# Fitting a minibinder to a PAS domain

How can a small helical protein cover a greasy surface while also satisfying the polar and charged groups around its rim? That was the problem posed by this site on a PAS domain-containing protein from Bacillales. All structures and outcomes here were computed, not measured, and real binding may differ.

The target: MQLELRAFLLLTDAVMITDEDGVILDVNSVYVTKTGFSREHMVGQPARLLMDTHWRGNQTWSGVAKLMKANQEVWDAQVTITSVHLDDSLFYISIFNDEIS

The starting binder: VQSPEFRAKLLLEVFKKQYKALVEQNGGPIPVKFFIKKVEDALPEMDPLYRKVTQELINLIKKEYQ

Predicted structure:
């Protein structure tokens, strides 16, 4: 039960979706709540996380990132980045949750 | 690109990757109905902007895994 819940935290974790160039296409409500940045603010901007990590593989990447919220607090987030193909296009999905030490 | 249906399809692909990894770790299928129930219970509290995308995702998961 808990393993299933943790693995499927798409609705309880902050999620960001980019195109293959790293331009933000969508963020979920958790992302907005956690960061304070609106969807309208984020869509169309380059994803700093993808630029800073230089990750461009077809495999999953995991690590810790320091993200600045709109209120200027720093969020230490555990990040998982993976790629998805849909309708012959490539997208990058970043999932953020609280860091576990 | 940004329609609720398209956004839900992208999230389904993420769900499928996560589920596949869990099945491999578990050594067999895992029921999704508890995940679906938790998500459905959260819909009324969810920001209306995201509620339609989430309902579409639930419908797609049910179709795929039920």
């Amino acid at each position: 039960m808990q393993l299933e819940l943790r693995a499927f935290l798409l609705l309880t974790d902050a999620v960001m979706i980019t195109d293959e160039d790293g331009v933000i296409l969508d963020v979920n409500s958790v992302y907005v709540t956690k960061t304070g940045f609106s969807r309208e603010h984020m869509v169309g901007q380059p994803a700093r996380l993808l630029m800073d990590t230089h990750w461009r593989g077809n495999q999953t990447w995991s690590g810790v990132a320091k993200l600045m919220k709109a209120n200027q607090e720093v969020w230490d987030a555990q990040v998982t980045i993976t790629s998805v193909h849909l309708d012959d296009s490539l997208f990058y999905i970043s999932i953020f949750n609280d860091e576990i030490s | 690109v940004q329609s609720p249906e398209f956004r839900a399809k992208l999230l389904l692909e993420v769900f499928k990757k996560q589920y596949k990894a869990l099945v491999e770790q578990n050594g067999g299928p895992i029921p999704v109905k508890f995940f679906i129930k938790k998500v459905e219970d959260a819909l009324p509290e969810m920001d209306p902007l995201y509620r339609k995308v989430t309902q579409e995702l639930i419908n797609l998961i049910k179709k795929e895994y039920q």

Each mutant was compared with the parent sequence, meaning the best design up to that point.

## V14M/K17F/P31H

Binder V14 lay against target L10 and I93, K17 touched target V84 and hydrogen-bonded to the S83 backbone, and P31 had no steady partner. This mutant was predicted to fall far short of the parent sequence. No reliable complex emerged, perhaps because bulkier side chains crowded the target's strands.

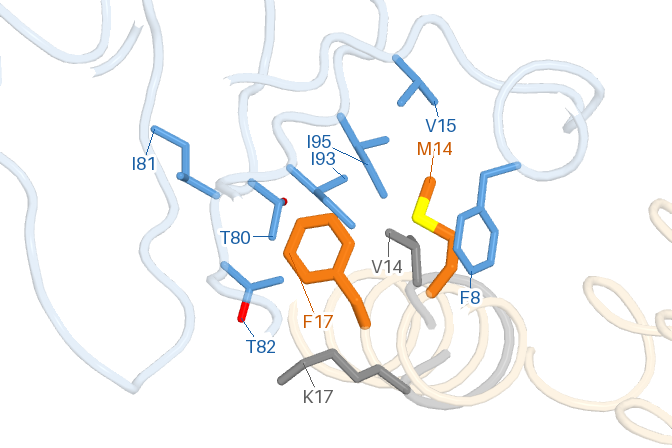
V14M and K17F near target T82 and I93, with old side chains gray, new ones orange and target residues blue. Dashes in these pictures mark polar contacts in a single prediction; the text counts only contacts that most of the models share.

## V1S

The binder's terminal V1 had no lasting contact. For V1S, predicted binding was about unchanged. Serine found no partner either, which probably explained the tie, and the parent sequence stayed.

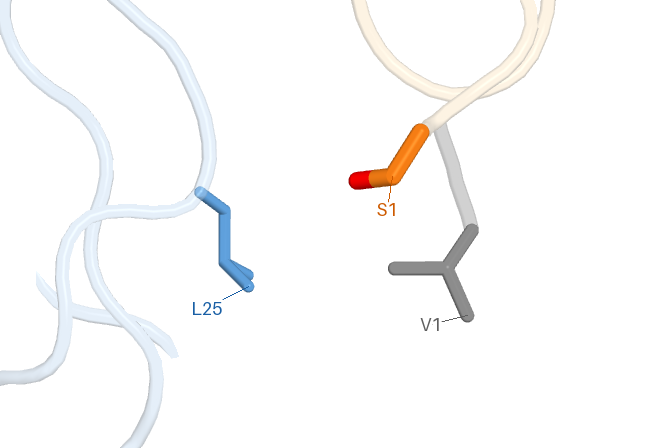
V1S near target L25, with the old binder laid onto the new pose.

## V14I/F34I/F35G

Binder V14 touched target L10 and I93; in helix 2, F35 met target F8 and F34 had no steady partner. The mutant seemed, by prediction, to bind about as strongly as the parent sequence, and was not kept. I14 preserved valine's contacts, while new backbone hydrogen bonds to target E4 may have offset the lost ring.

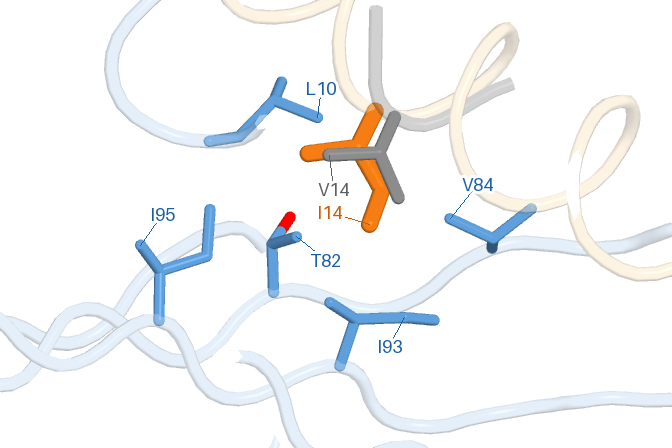
V14I among target L10, V84 and I93.

## L49D

In binder helix 3, L49 only grazed target R39. Carrying L49D, the binder was predicted to bind far better, and became the parent sequence. D49 formed a salt bridge with R39, while binder D47 also paired with that arginine and hydrogen-bonded to target S29. A carboxylate apparently suited this positive rim much better than a hydrocarbon.

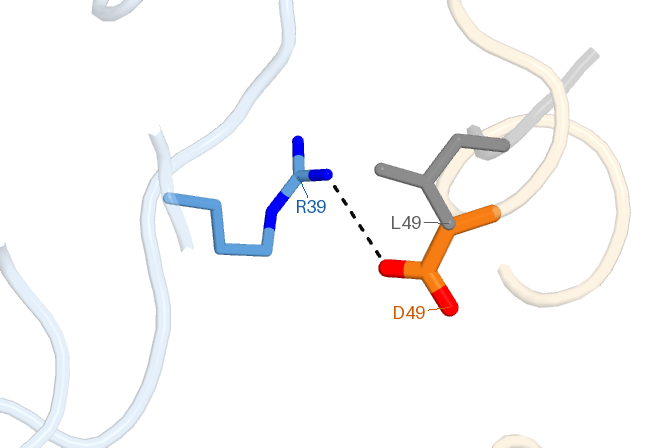
L49D beside target R39.

## V1S/D47E/Y50D

Binder V1 was unengaged, D47 held target S29 and R39, and Y50 rested on target N28 and R39. With these replacements, expected binding worsened. The pose shifted, S1 brushed target L25, and D50 hydrogen-bonded to target S29. E47 merely touched S29, so losing the polar bonds of D47 was a plausible cost.

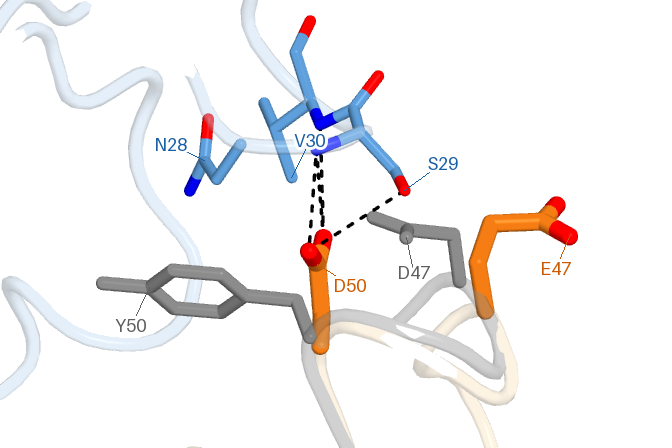
Y50D and D47E near target N28, S29 and V30, with the old binder overlaid.

## V39Y/D49Q

Binder V39 contacted target L11, and D49 paired with target R39. This mutant was predicted to underperform the parent sequence badly. It had no dependable pose; neutralizing D49 was a likely cause, though neither replacement was isolated.

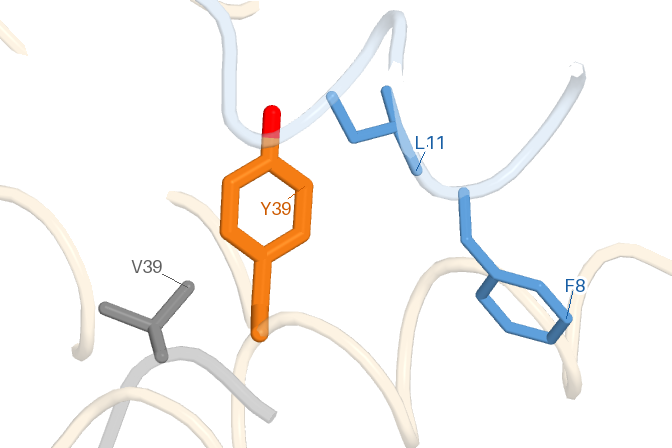
V39Y near target F8 and L11.

## F6Y/V14E/K17E

Along binder helix 1, F6 met target L86 and F91, V14 met target L10 and I93, and K17 hydrogen-bonded to target T82 and S83. For this trio, modelled binding was far looser. No trustworthy complex resulted, possibly because burying glutamate among hydrocarbons is costly.

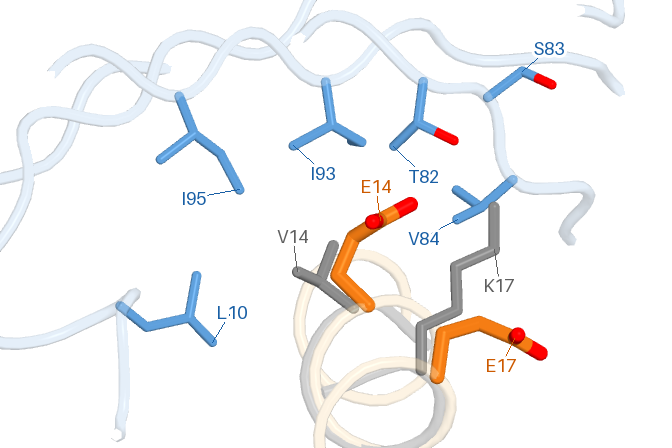
V14E and K17E laid onto the earlier pose, near target L10, S83 and I93.

## Y50D

Binder Y50 leaned on target N28 and R39. The single mutant seemed, by prediction, to bind less strongly than the parent sequence. D50 hydrogen-bonded to target S29, but binder D47 lost its backbone bond to S29 and its salt bridge with R39. In this background, the aspartates may have competed for the same rim.

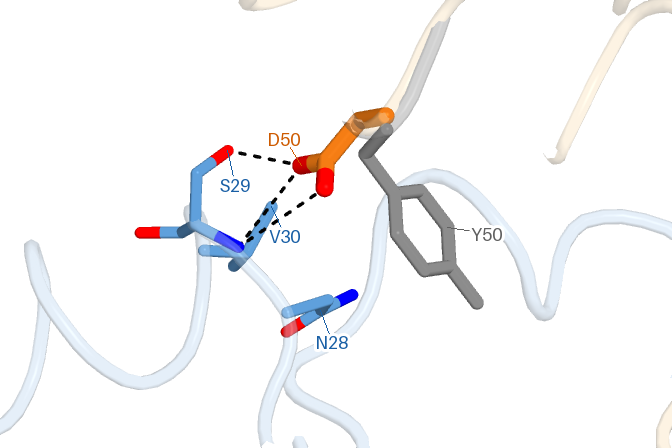
Y50D beside target N28, S29 and V30, with the old binder overlaid.

## R7M/Q18V/Y50D

Binder R7 paired with target D26, close to the like-charged R39; Q18 touched target F8, and Y50 target N28 and R39. Carrying these replacements, the binder was predicted to bind worse. In a shifted pose, M7 met target I17 and D26, V18 grazed target A7, and D50 bonded to target S29 and V30. Losing the salt bridges of binder R7 and D47 may have outweighed those contacts.

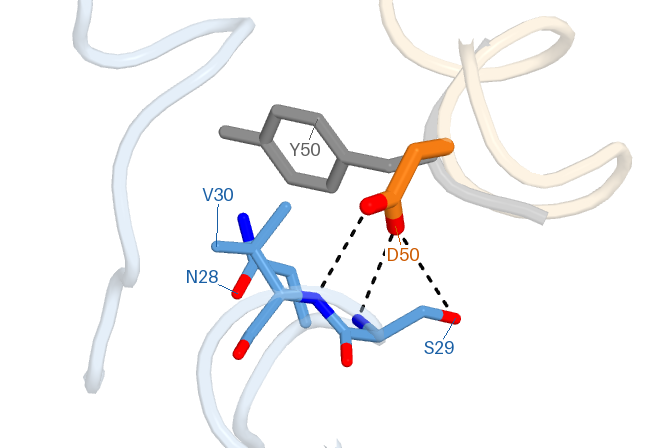
Y50D with target N28, S29 and V30, the old binder laid onto the new pose.

## V1S/Q2L/V39Y

Binder V1 and Q2 lacked steady partners, while V39 sat against target L11. With these replacements, expected binding improved, and the mutant became the parent sequence. S1 stayed free, L2 settled on target L25, and Y39 hydrogen-bonded to the target's L9 backbone. Either new contact could have compensated for binder D47 losing its salt bridge and backbone bond.

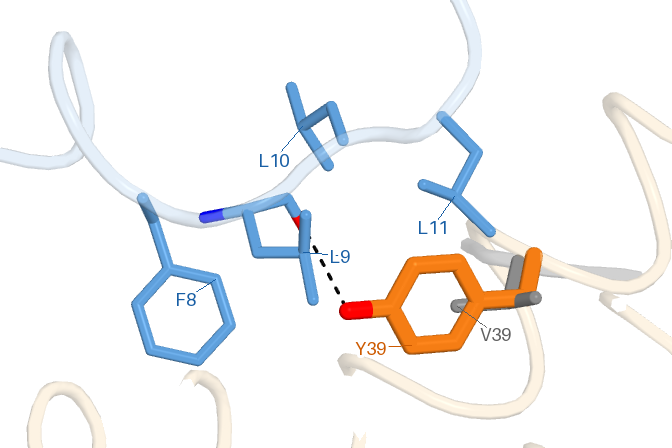
V39Y along target F8 to L11, with the old binder overlaid.

## L10P/Y50D/T54M

Binder L10 nestled among target I17, V84, L86 and F91; Y50 engaged target D26 and N28, and T54 touched target L11. This mutant was predicted to trail the parent sequence by a wide margin. It could not be placed confidently. Proline was the chief suspect, since it disrupts a helix's backbone hydrogen bonding.

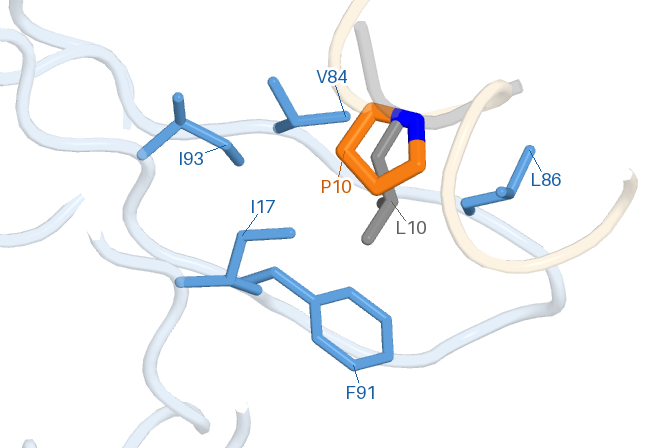
L10P laid onto the earlier pose, among target I17, V84, L86 and F91.

## F15L

In binder helix 1, F15 just brushed target L9. For F15L, computed binding was looser. Leucine made contact with target F8, so the contacts alone did not explain the decline.

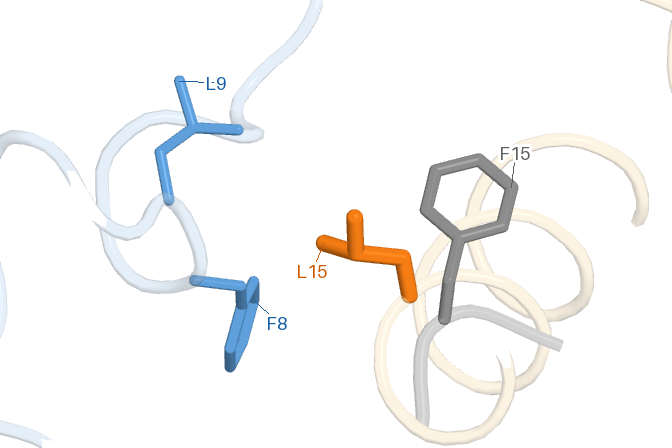
F15L beside target F8 and L9.

## F6L/Y19N/Y39L

Binder F6 covered target L86 and F91, Y19 had no steady target contact, and Y39 bonded to the target's L9 backbone. The mutant seemed, by prediction, to bind far less strongly. L6 kept only L86, and L39 touched target L11 but lacked the hydrogen bond. Both losses probably mattered, and Y19N might have disturbed the binder's fold.

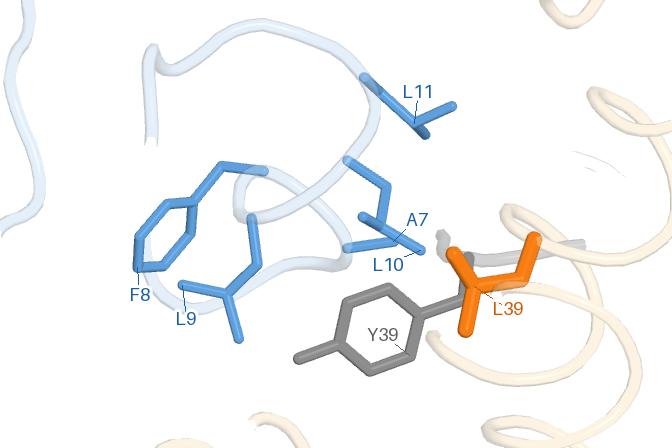
Y39L along target A7 to L11.

## Q25V/Y50D

Binder Q25, ending helix 1, touched target L3, while Y50 hydrogen-bonded to target D26 and rested on N28. Carrying this pair, the binder was predicted to bind better, and became the parent sequence. The pose shifted: V25 had no steady partner, D50 hydrogen-bonded to target S29 and V30, and binder L2 gained a backbone bond to target D26.

Why did Y50D fare differently here? Binder D47 had already given up the bonds that D50 seemed to displace earlier, so the price may have been lower. Q25V could also have contributed.

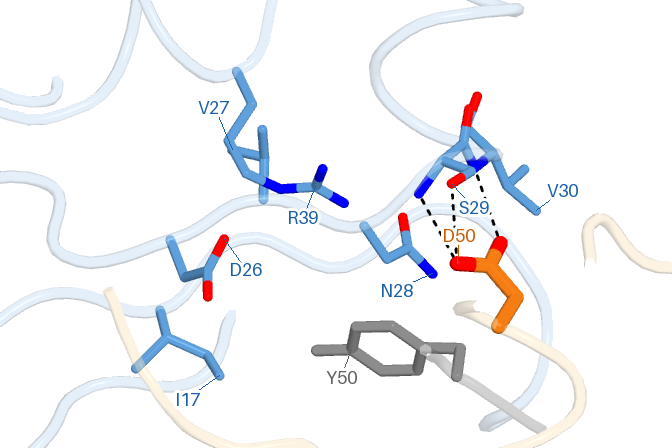
Y50D near target D26, N28, S29 and V30.

## S1K/L22M

Binder S1 skimmed target L25 and D26, and L22 lay on target L5 and F8. With these replacements, expected binding worsened. M22 kept the same partners, while K1 grazed target L25 and R39. Repulsion from that arginine, or methionine's greater flexibility, might have been responsible.

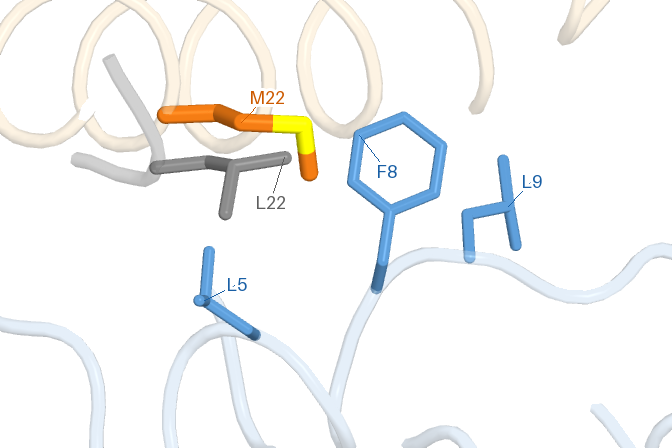
L22M against target L5, F8 and L9.

## F6S/R7M/E13K

Binder F6 contacted target L86 and F91, R7 touched target I17 and paired with D26, and E13 met target V84. This mutant was predicted to perform far below the parent sequence. No convincing pose remained, plausibly because an aromatic anchor and a salt bridge were removed together.

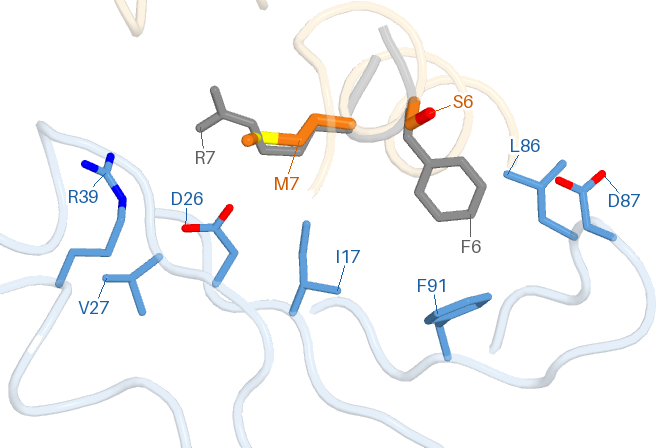
R7M and F6S laid onto the earlier pose, near target D26, L86 and F91.

## S1V

Binder S1 lightly touched target L25 and D26. For S1V, predicted binding was looser, although the reverse replacement had been neutral in the starting binder. V1 gained a backbone hydrogen bond with target L25, so the contacts left this decline unexplained.

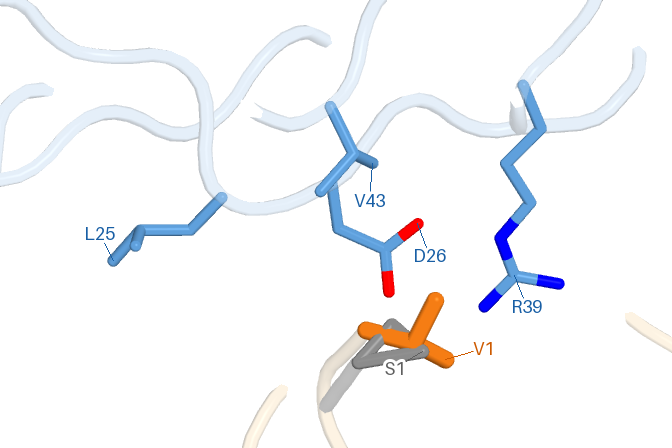
S1V near target L25, D26 and R39.

## What this target asked of a binder

The best design carried V1S/Q2L/Q25V/V39Y/L49D/Y50D. It had a confidently modelled interface and was predicted to bind far better than the start.

Its sequence: SLSPEFRAKLLLEVFKKQYKALVEVNGGPIPVKFFIKKYEDALPEMDPDDRKVTQELINLIKKEYQ

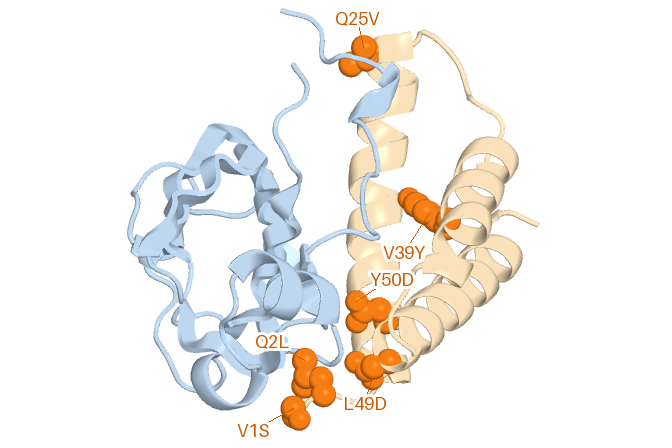
The final complex, with the target pale blue, the binder pale orange and side chains differing from the start as orange spheres.

The predictions favored a hydrophobic face on binder helix 1: aromatic F6, aliphatic L10 and a compact, branched residue at 14 against the target's strands, with F15 and L22 along target L5 to L11. At the edges they favored hydrophobic L2 on target L25 and hydrogen-bonding Y39 at the target's L9 backbone, although these arrived together.

At the polar rim, the clearest gain came from binder D49 opposite target R39, while binder R7 stayed paired with target D26. D50 suited target S29 and V30 only in a later background, alongside Q25V.

The predictions disfavored mutants that put proline or buried charge into helix 1, stripped the rings from binder positions 6 or 15, or removed the salt bridges at 7 or 49, though most of that evidence came from combined replacements.